Reshaping a minibinder against UPF0235 protein CMJ48_09135

A glutamine on a short loop between strands marks this site on UPF0235 protein CMJ48_09135, from a Planctomycetaceae bacterium. Nearby lie valines, leucines and several glutamates. All structures here are models of target and binder together, and all outcomes are predictions rather than measurements.

Target: MLNLEATQAGAVLPVRAQPKARKNGVTGTHDGRLRVAVTQAPEKGKANAAIVKLLAKQLKLKASQVSLVAGETSPRKKFLIEGVSLEAVRKRVEELLS

Starting binder, 75 residues: GLYAIFLYYFQEANGQDNPPKTPEEEEFVRQFFQRFMQQARRQGLNRQQIQRAMRQEARRLAREFERFQRRQRRQ

Predicted starting complex, target first:
Amino acid sequence: MLNLEATQAGAVLPVRAQPKARKNGVTGTHDGRLRVAVTQAPEKGKANAAIVKLLAKQLKLKASQVSLVAGETSPRKKFLIEGVSLEAVRKRVEELLS
Amino acid sequence: GLYAIFLYYFQEANGQDNPPKTPEEEEFVRQFFQRFMQQARRQGLNRQQIQRAMRQEARRLAREFERFQRRQRRQ
């Protein structure tokens, strides 16, 4: 179960990040968070930037619609998604995982 | 954008149950953000610095917003 949060600013997507993975990918859900793997190291925001790009690509959004808002130095992160409804985000994630 | 991120932090500090409801409340929040951005530009802050400062400024706004709301109710 993915614990999306609706806010006045947009939908908030909780993520569990796996930096330094073998390949990039959205790999499932765990404890209400979307599991996201990227090859980049966690240092200097490299993994965070890669996650933004991966989420934008996979959810068919512009990079400017996806912003890290919590968990800069934690595997538990939150991304704000603008310009689409929470229901649209949920459907797009479900399609990725099906 | 930057204003959406600011509103996220403001909601976090102010509580999910107390969004701006009136045009006056919305303008109060927008004017606060505009002043913050003007100061950030004068200081030459980059985007990462702006976002970090936003979290602190959103907490300050939440306190000022509460005082603003109390003044509105007394009238």

Each round makes replacements in the incumbent, the best design so far, and is compared with it. Residues belong to the binder unless marked as the target's.

1. Y8R and Q11F change the first helix, where Y8 rests on target T7, V12 and V69, and Q11 touches target T7 and hydrogen-bonds to the target Q8 backbone. The binder is predicted to show a large loss in affinity. No reliable pose emerges; arginine plausibly suits the valine patch poorly, though Q11F may contribute.

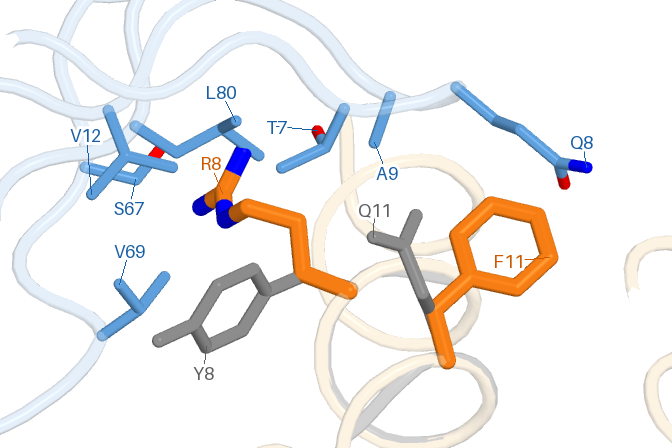
Y8R and Q11F overlaid on the earlier pose near target T7, Q8, V12 and V69, with old side chains gray, new ones orange and target residues blue. In every panel, a dashed line is a polar contact in that particular model; the text counts only contacts that most of the models share.

2. Q11L replaces that same glutamine, and Q16R a loop residue that grazes target E5. The variant is predicted to be affinity-enhancing and becomes the incumbent. L11 lies against target Q8, while R16 forms a salt bridge with target E5 and a hydrogen bond to the target A6 backbone. L7 also gains target A9, and Y8 gains target L80. Charge pairing and nonpolar packing may both help.

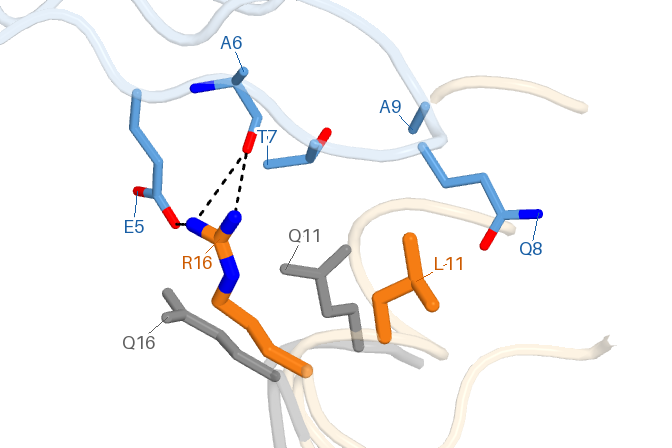
Q11L and Q16R beside target E5, A6 and Q8.

3. P19N changes a loop proline that brushes target Q8, and E26M a second-helix residue without steady contact. If both are made, binding is likely to be better, and the pair is carried forward. N19 hydrogen-bonds to target Q8, which M26 only skims. That bond fades in later models, so a better-seated loop may matter more.

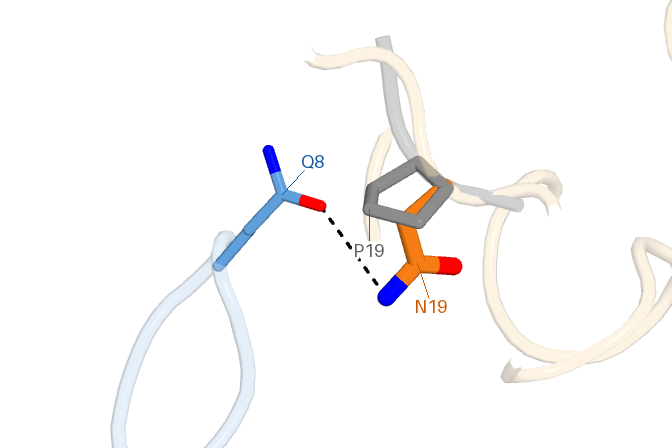
P19N beside target Q8.

4. Y9Q and L11F replace a tyrosine that packs against target V69 and hydrogen-bonds to its backbone, and the leucine on target Q8. There is reason to expect much weaker binding. Q9 keeps the hydrogen bond without the packing, and F11 still meets target Q8. L7, P20 and Q51 lose contacts, suggesting a shifted fit.

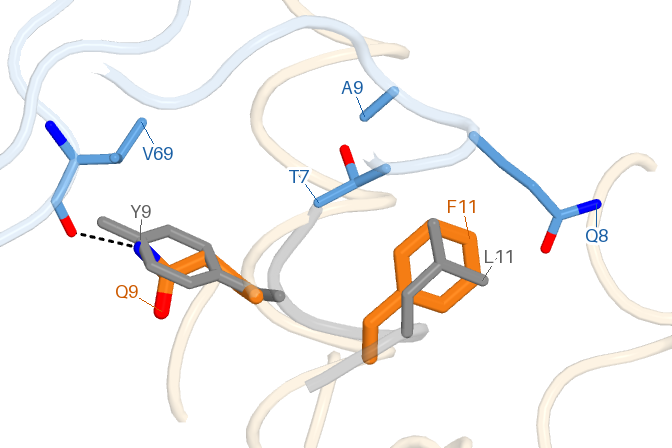
Y9Q and L11F near target Q8 and V69.

5. I5T, L7I and Y8Q alter residues resting, respectively, on target S67 and V69, target A9, and target V12, V69 and L80. Engineered into the incumbent, they are predicted to loosen binding greatly. The model finds no dependable pose, probably because threonine and glutamine supply too little nonpolar surface.

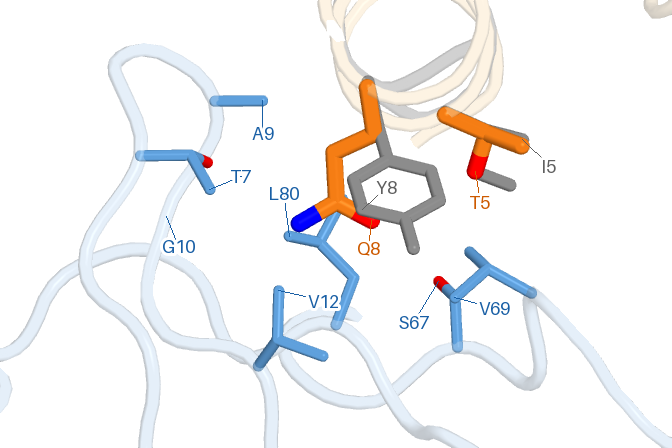
I5T and Y8Q overlaid on the earlier pose near target V12, S67, V69 and L80.

6. R52Q, E57D and E66R change third-helix residues with no steady target contact. The binder is expected to show rough parity in affinity with the incumbent, which stays. The new residues also make no lasting contact, which may explain the tolerance.

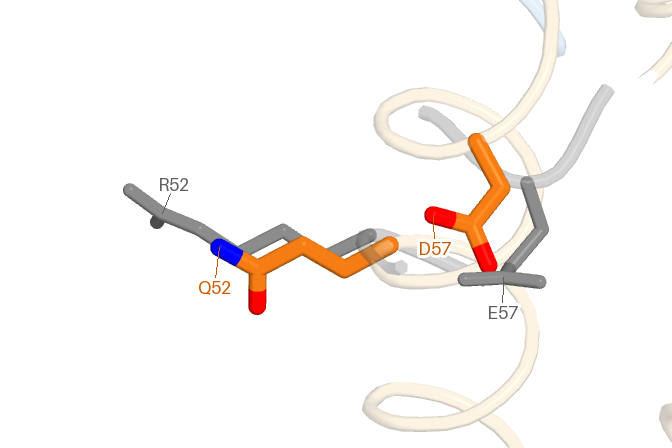
R52Q and E57D, with no target residue close enough to draw.

7. D17G, in the loop, joins R52Q and E66R; none of the old residues holds the target. The variant is predicted to be affinity-preserving and is not adopted. All three positions remain off the interface.

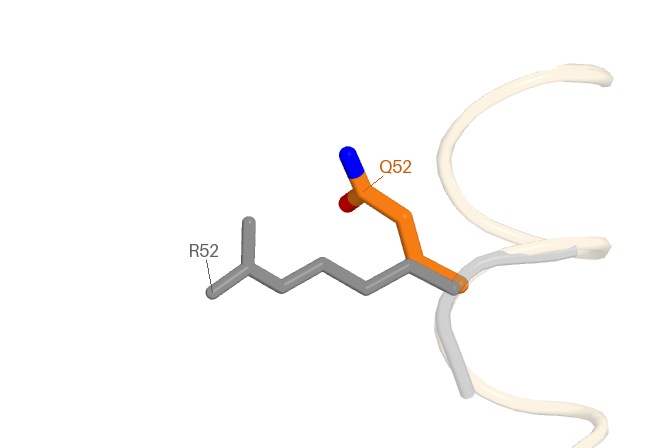
R52Q, with no target residue in range.

8. F6M and Q38R replace residues of the first and second helices that lack stable target contact. If they are made, binding is likely to be comparable, so the incumbent stands. Neither new side chain engages the target.

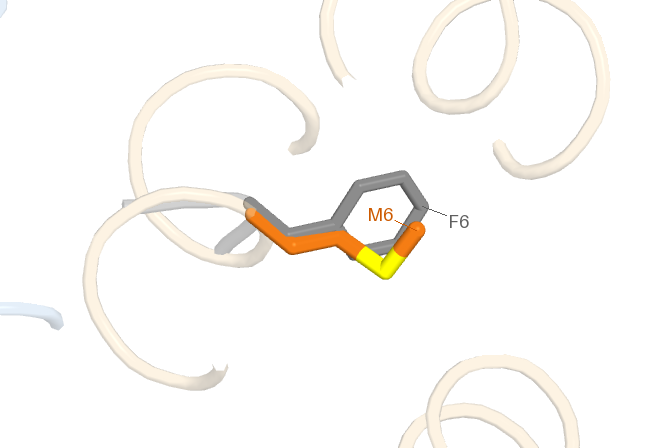
F6M, with no target residue nearby.

9. Y9L and L11G remove the tyrosine on target V69 and the leucine on target Q8. There is reason to expect weaker binding. L9 makes no steady contact and G11 hardly reaches target Q8. L7 gains a backbone hydrogen bond, but P20 and Q51 lose theirs. Leucine has no hydroxyl and glycine no side chain, which may account for the loss.

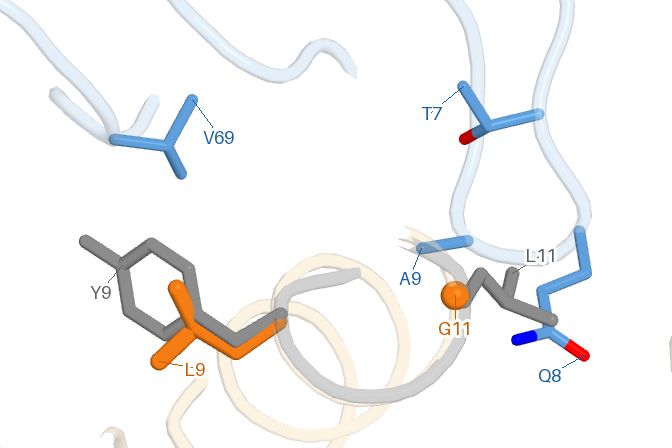
Y9L and L11G near target Q8 and V69.

10. Q38R, R52Q and E57D recombine replacements at positions that do not hold the target. Engineered into the incumbent, they are predicted to preserve binding, and are not kept. They add no contacts of their own, and a new contact between L7 and target Q8 brings no evident benefit.

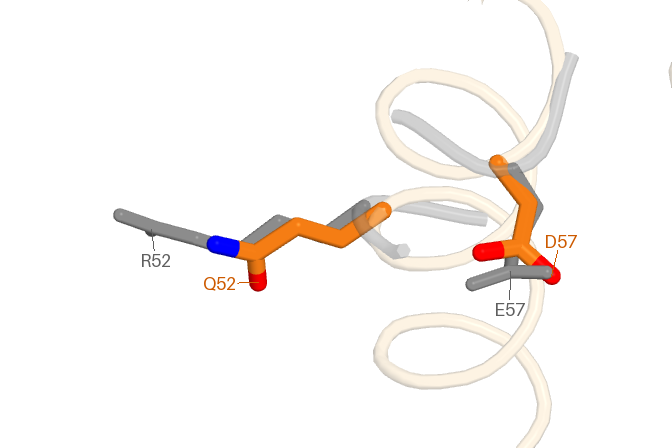
R52Q and E57D, with no target residue in range.

11. F6M, E57D and E66R form another combination at positions without steady contact. The binder is predicted to show a gain in affinity and becomes the incumbent. Q48 recovers a hydrogen bond to target E72 seen in the starting design. The new residues stay off the interface, and each has appeared in a neutral round, so the contacts leave this gain largely unexplained.

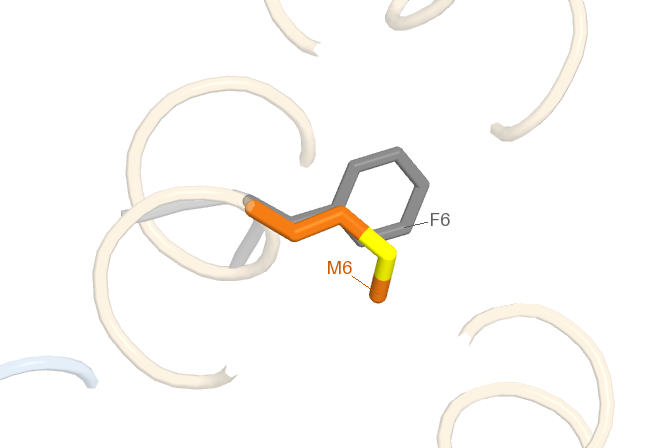
F6M, with no target residue close enough to draw.

12. A4K, R16A and Q51L replace the alanine against target E82, the arginine paired with target E5, and the glutamine hydrogen-bonded to the target L68 backbone. The variant is predicted to be strongly affinity-lowering. K4 touches target A9 and E82, but A16 and L51 lose their partners, as does Q48. The missing polar links are a likely cause.

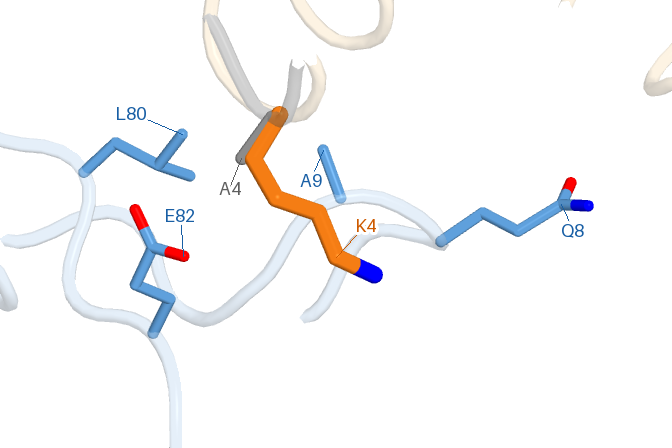
A4K near target A9 and E82.

13. L11A, R47K and Q51N change residues that lean on target Q8, graze target S67 and bond to the target L68 backbone, respectively. If they are made, binding is likely to be far poorer. A11 and N51 barely reach their partners, and K47 loses touch. N19 settles on target Q8, but L7, Y8 and P20 shed contacts. Side-chain length appears to matter.

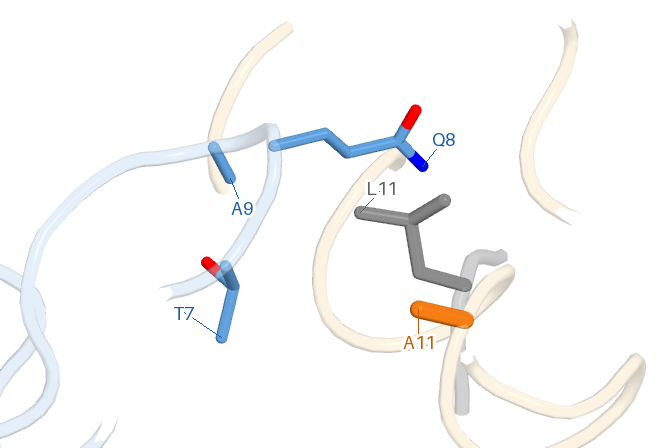
L11A beside target T7, Q8 and A9.

14. L11Q, N19P and M26E restore starting residues; L11 lies against target Q8, which the other two now only brush. There is reason to expect much weaker binding. Q11 regains its original contacts, yet L7 loses target A9, Y8 trades target L80 for T7, and P20 loses its hydrogen bond. E12 also nears target E5, a like charge. The recovered Q11 hydrogen bond apparently cannot offset this rearrangement.

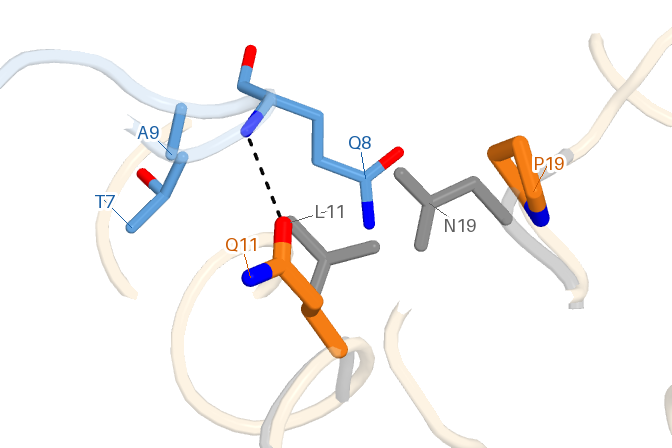
L11Q and N19P near target T7, Q8 and A9.

15. G1D, L7A and Y9E alter the terminal glycine, whose backbone bonds to target E82, and the residues on target A9 and V69. Engineered into the incumbent, they are predicted to loosen binding severely. No trustworthy pose results. Lost packing and an acid placed near target E82 are both plausible causes.

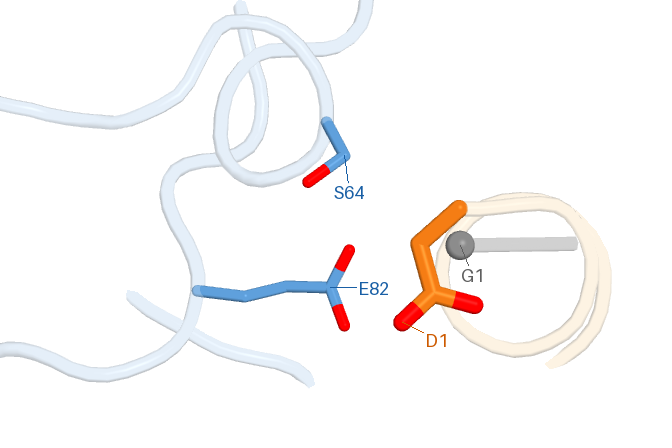
G1D overlaid on the earlier pose near target S64 and E82.

16. N19L and P20Y change the loop, where N19 skims target Q8 and P20 both packs against it and bonds to it through the backbone. The binder is predicted to show a large loss in affinity. L19 still skims, and Y20 keeps the bond without the packing. Proline's rigid ring may shape the loop to fit.

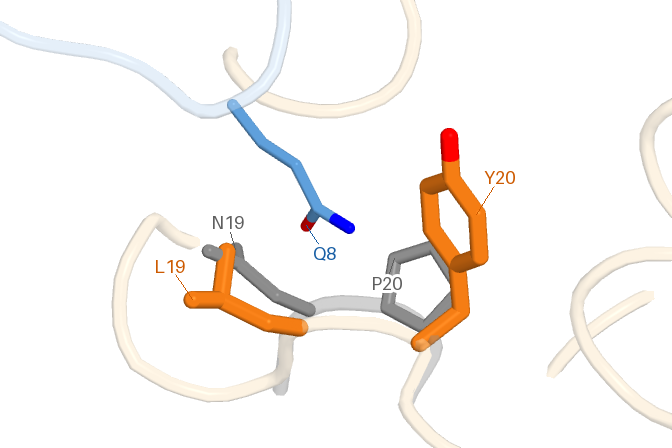
N19L and P20Y beside target Q8.

17. P20Y now accompanies Q48K, replacing the proline on target Q8 and the glutamine bonded to target E72. The variant is predicted to be affinity-lowering. K48 forms a salt bridge with target E72, but Y20 scarcely meets target Q8. P20Y is again the suspect, though it is never tested alone.

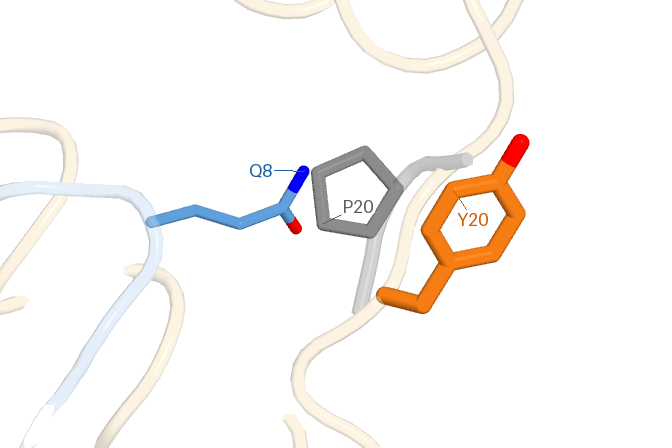
P20Y near target Q8, with the old binder overlaid on the new pose.

18. L11Q, R16E and N19P replace the leucine on target Q8, the arginine paired with target E5, and the asparagine grazing target Q8. If they are made, binding is likely to be far poorer. E16 sits near target E5 and presumably repels it. Q11 recovers its old contacts and R52 pairs with target E72, but L7, Y8 and P20 suffer the same losses as in round 14.

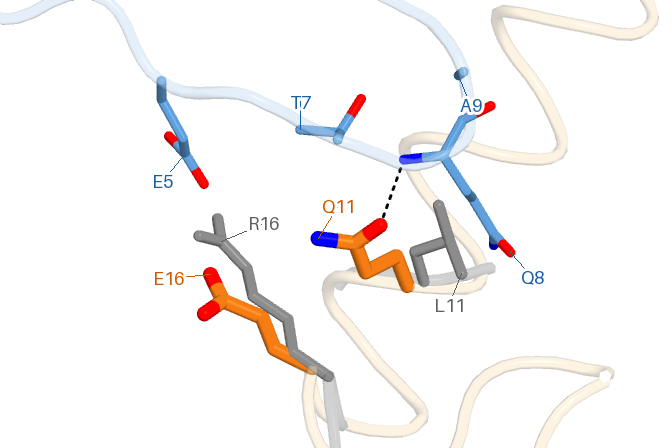
L11Q and R16E near target E5, T7 and Q8.

19. I5R and E12R change the isoleucine on target S67 and V69 and a first-helix glutamate without steady contact. There is reason to expect much weaker binding. R5 keeps only target S67, R12 approaches the like-charged target K78, and Q48 and Q51 lose their hydrogen bonds. Poorer packing and repulsion may both contribute.

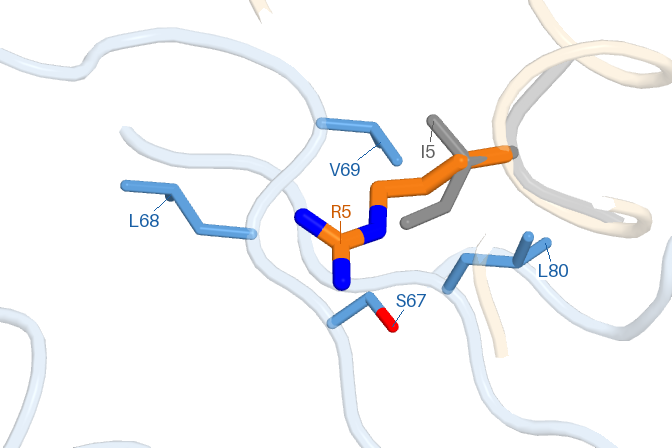
I5R near target S67, L68, V69 and L80.

The best design is the incumbent from round 11, carrying F6M, Q11L, Q16R, P19N, E26M, E57D and E66R. Its interface is modelled confidently, and it is predicted to bind far better than the start.

Final binder: GLYAIMLYYFLEANGRDNNPKTPEEMEFVRQFFQRFMQQARRQGLNRQQIQRAMRQDARRLAREFRRFQRRQRRQ

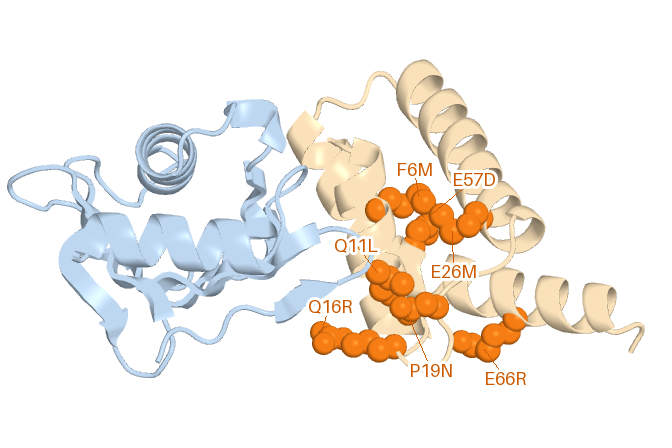
The final complex, with the target pale blue, the binder pale orange and side chains that differ from the start as orange spheres.

Although replacements were always tested in groups, the predictions favor a consistent arrangement. Nonpolar I5 and aromatic Y8 and Y9 cover the patch around target V69, with Y9 also bonding to its backbone. L7 rests on target A9, while L11 and P20 fit against target Q8. Positive R16 complements target E5, Q51 has the length to reach the target L68 backbone, and Q48 bonds to target E72. G1 and A4 meet target E82.

The models argue against charged or small polar residues on the valine patch, against shrinking or enlarging L11, and against tyrosine in place of P20. They also disfavor acids near target E5 and positive charge near target K78.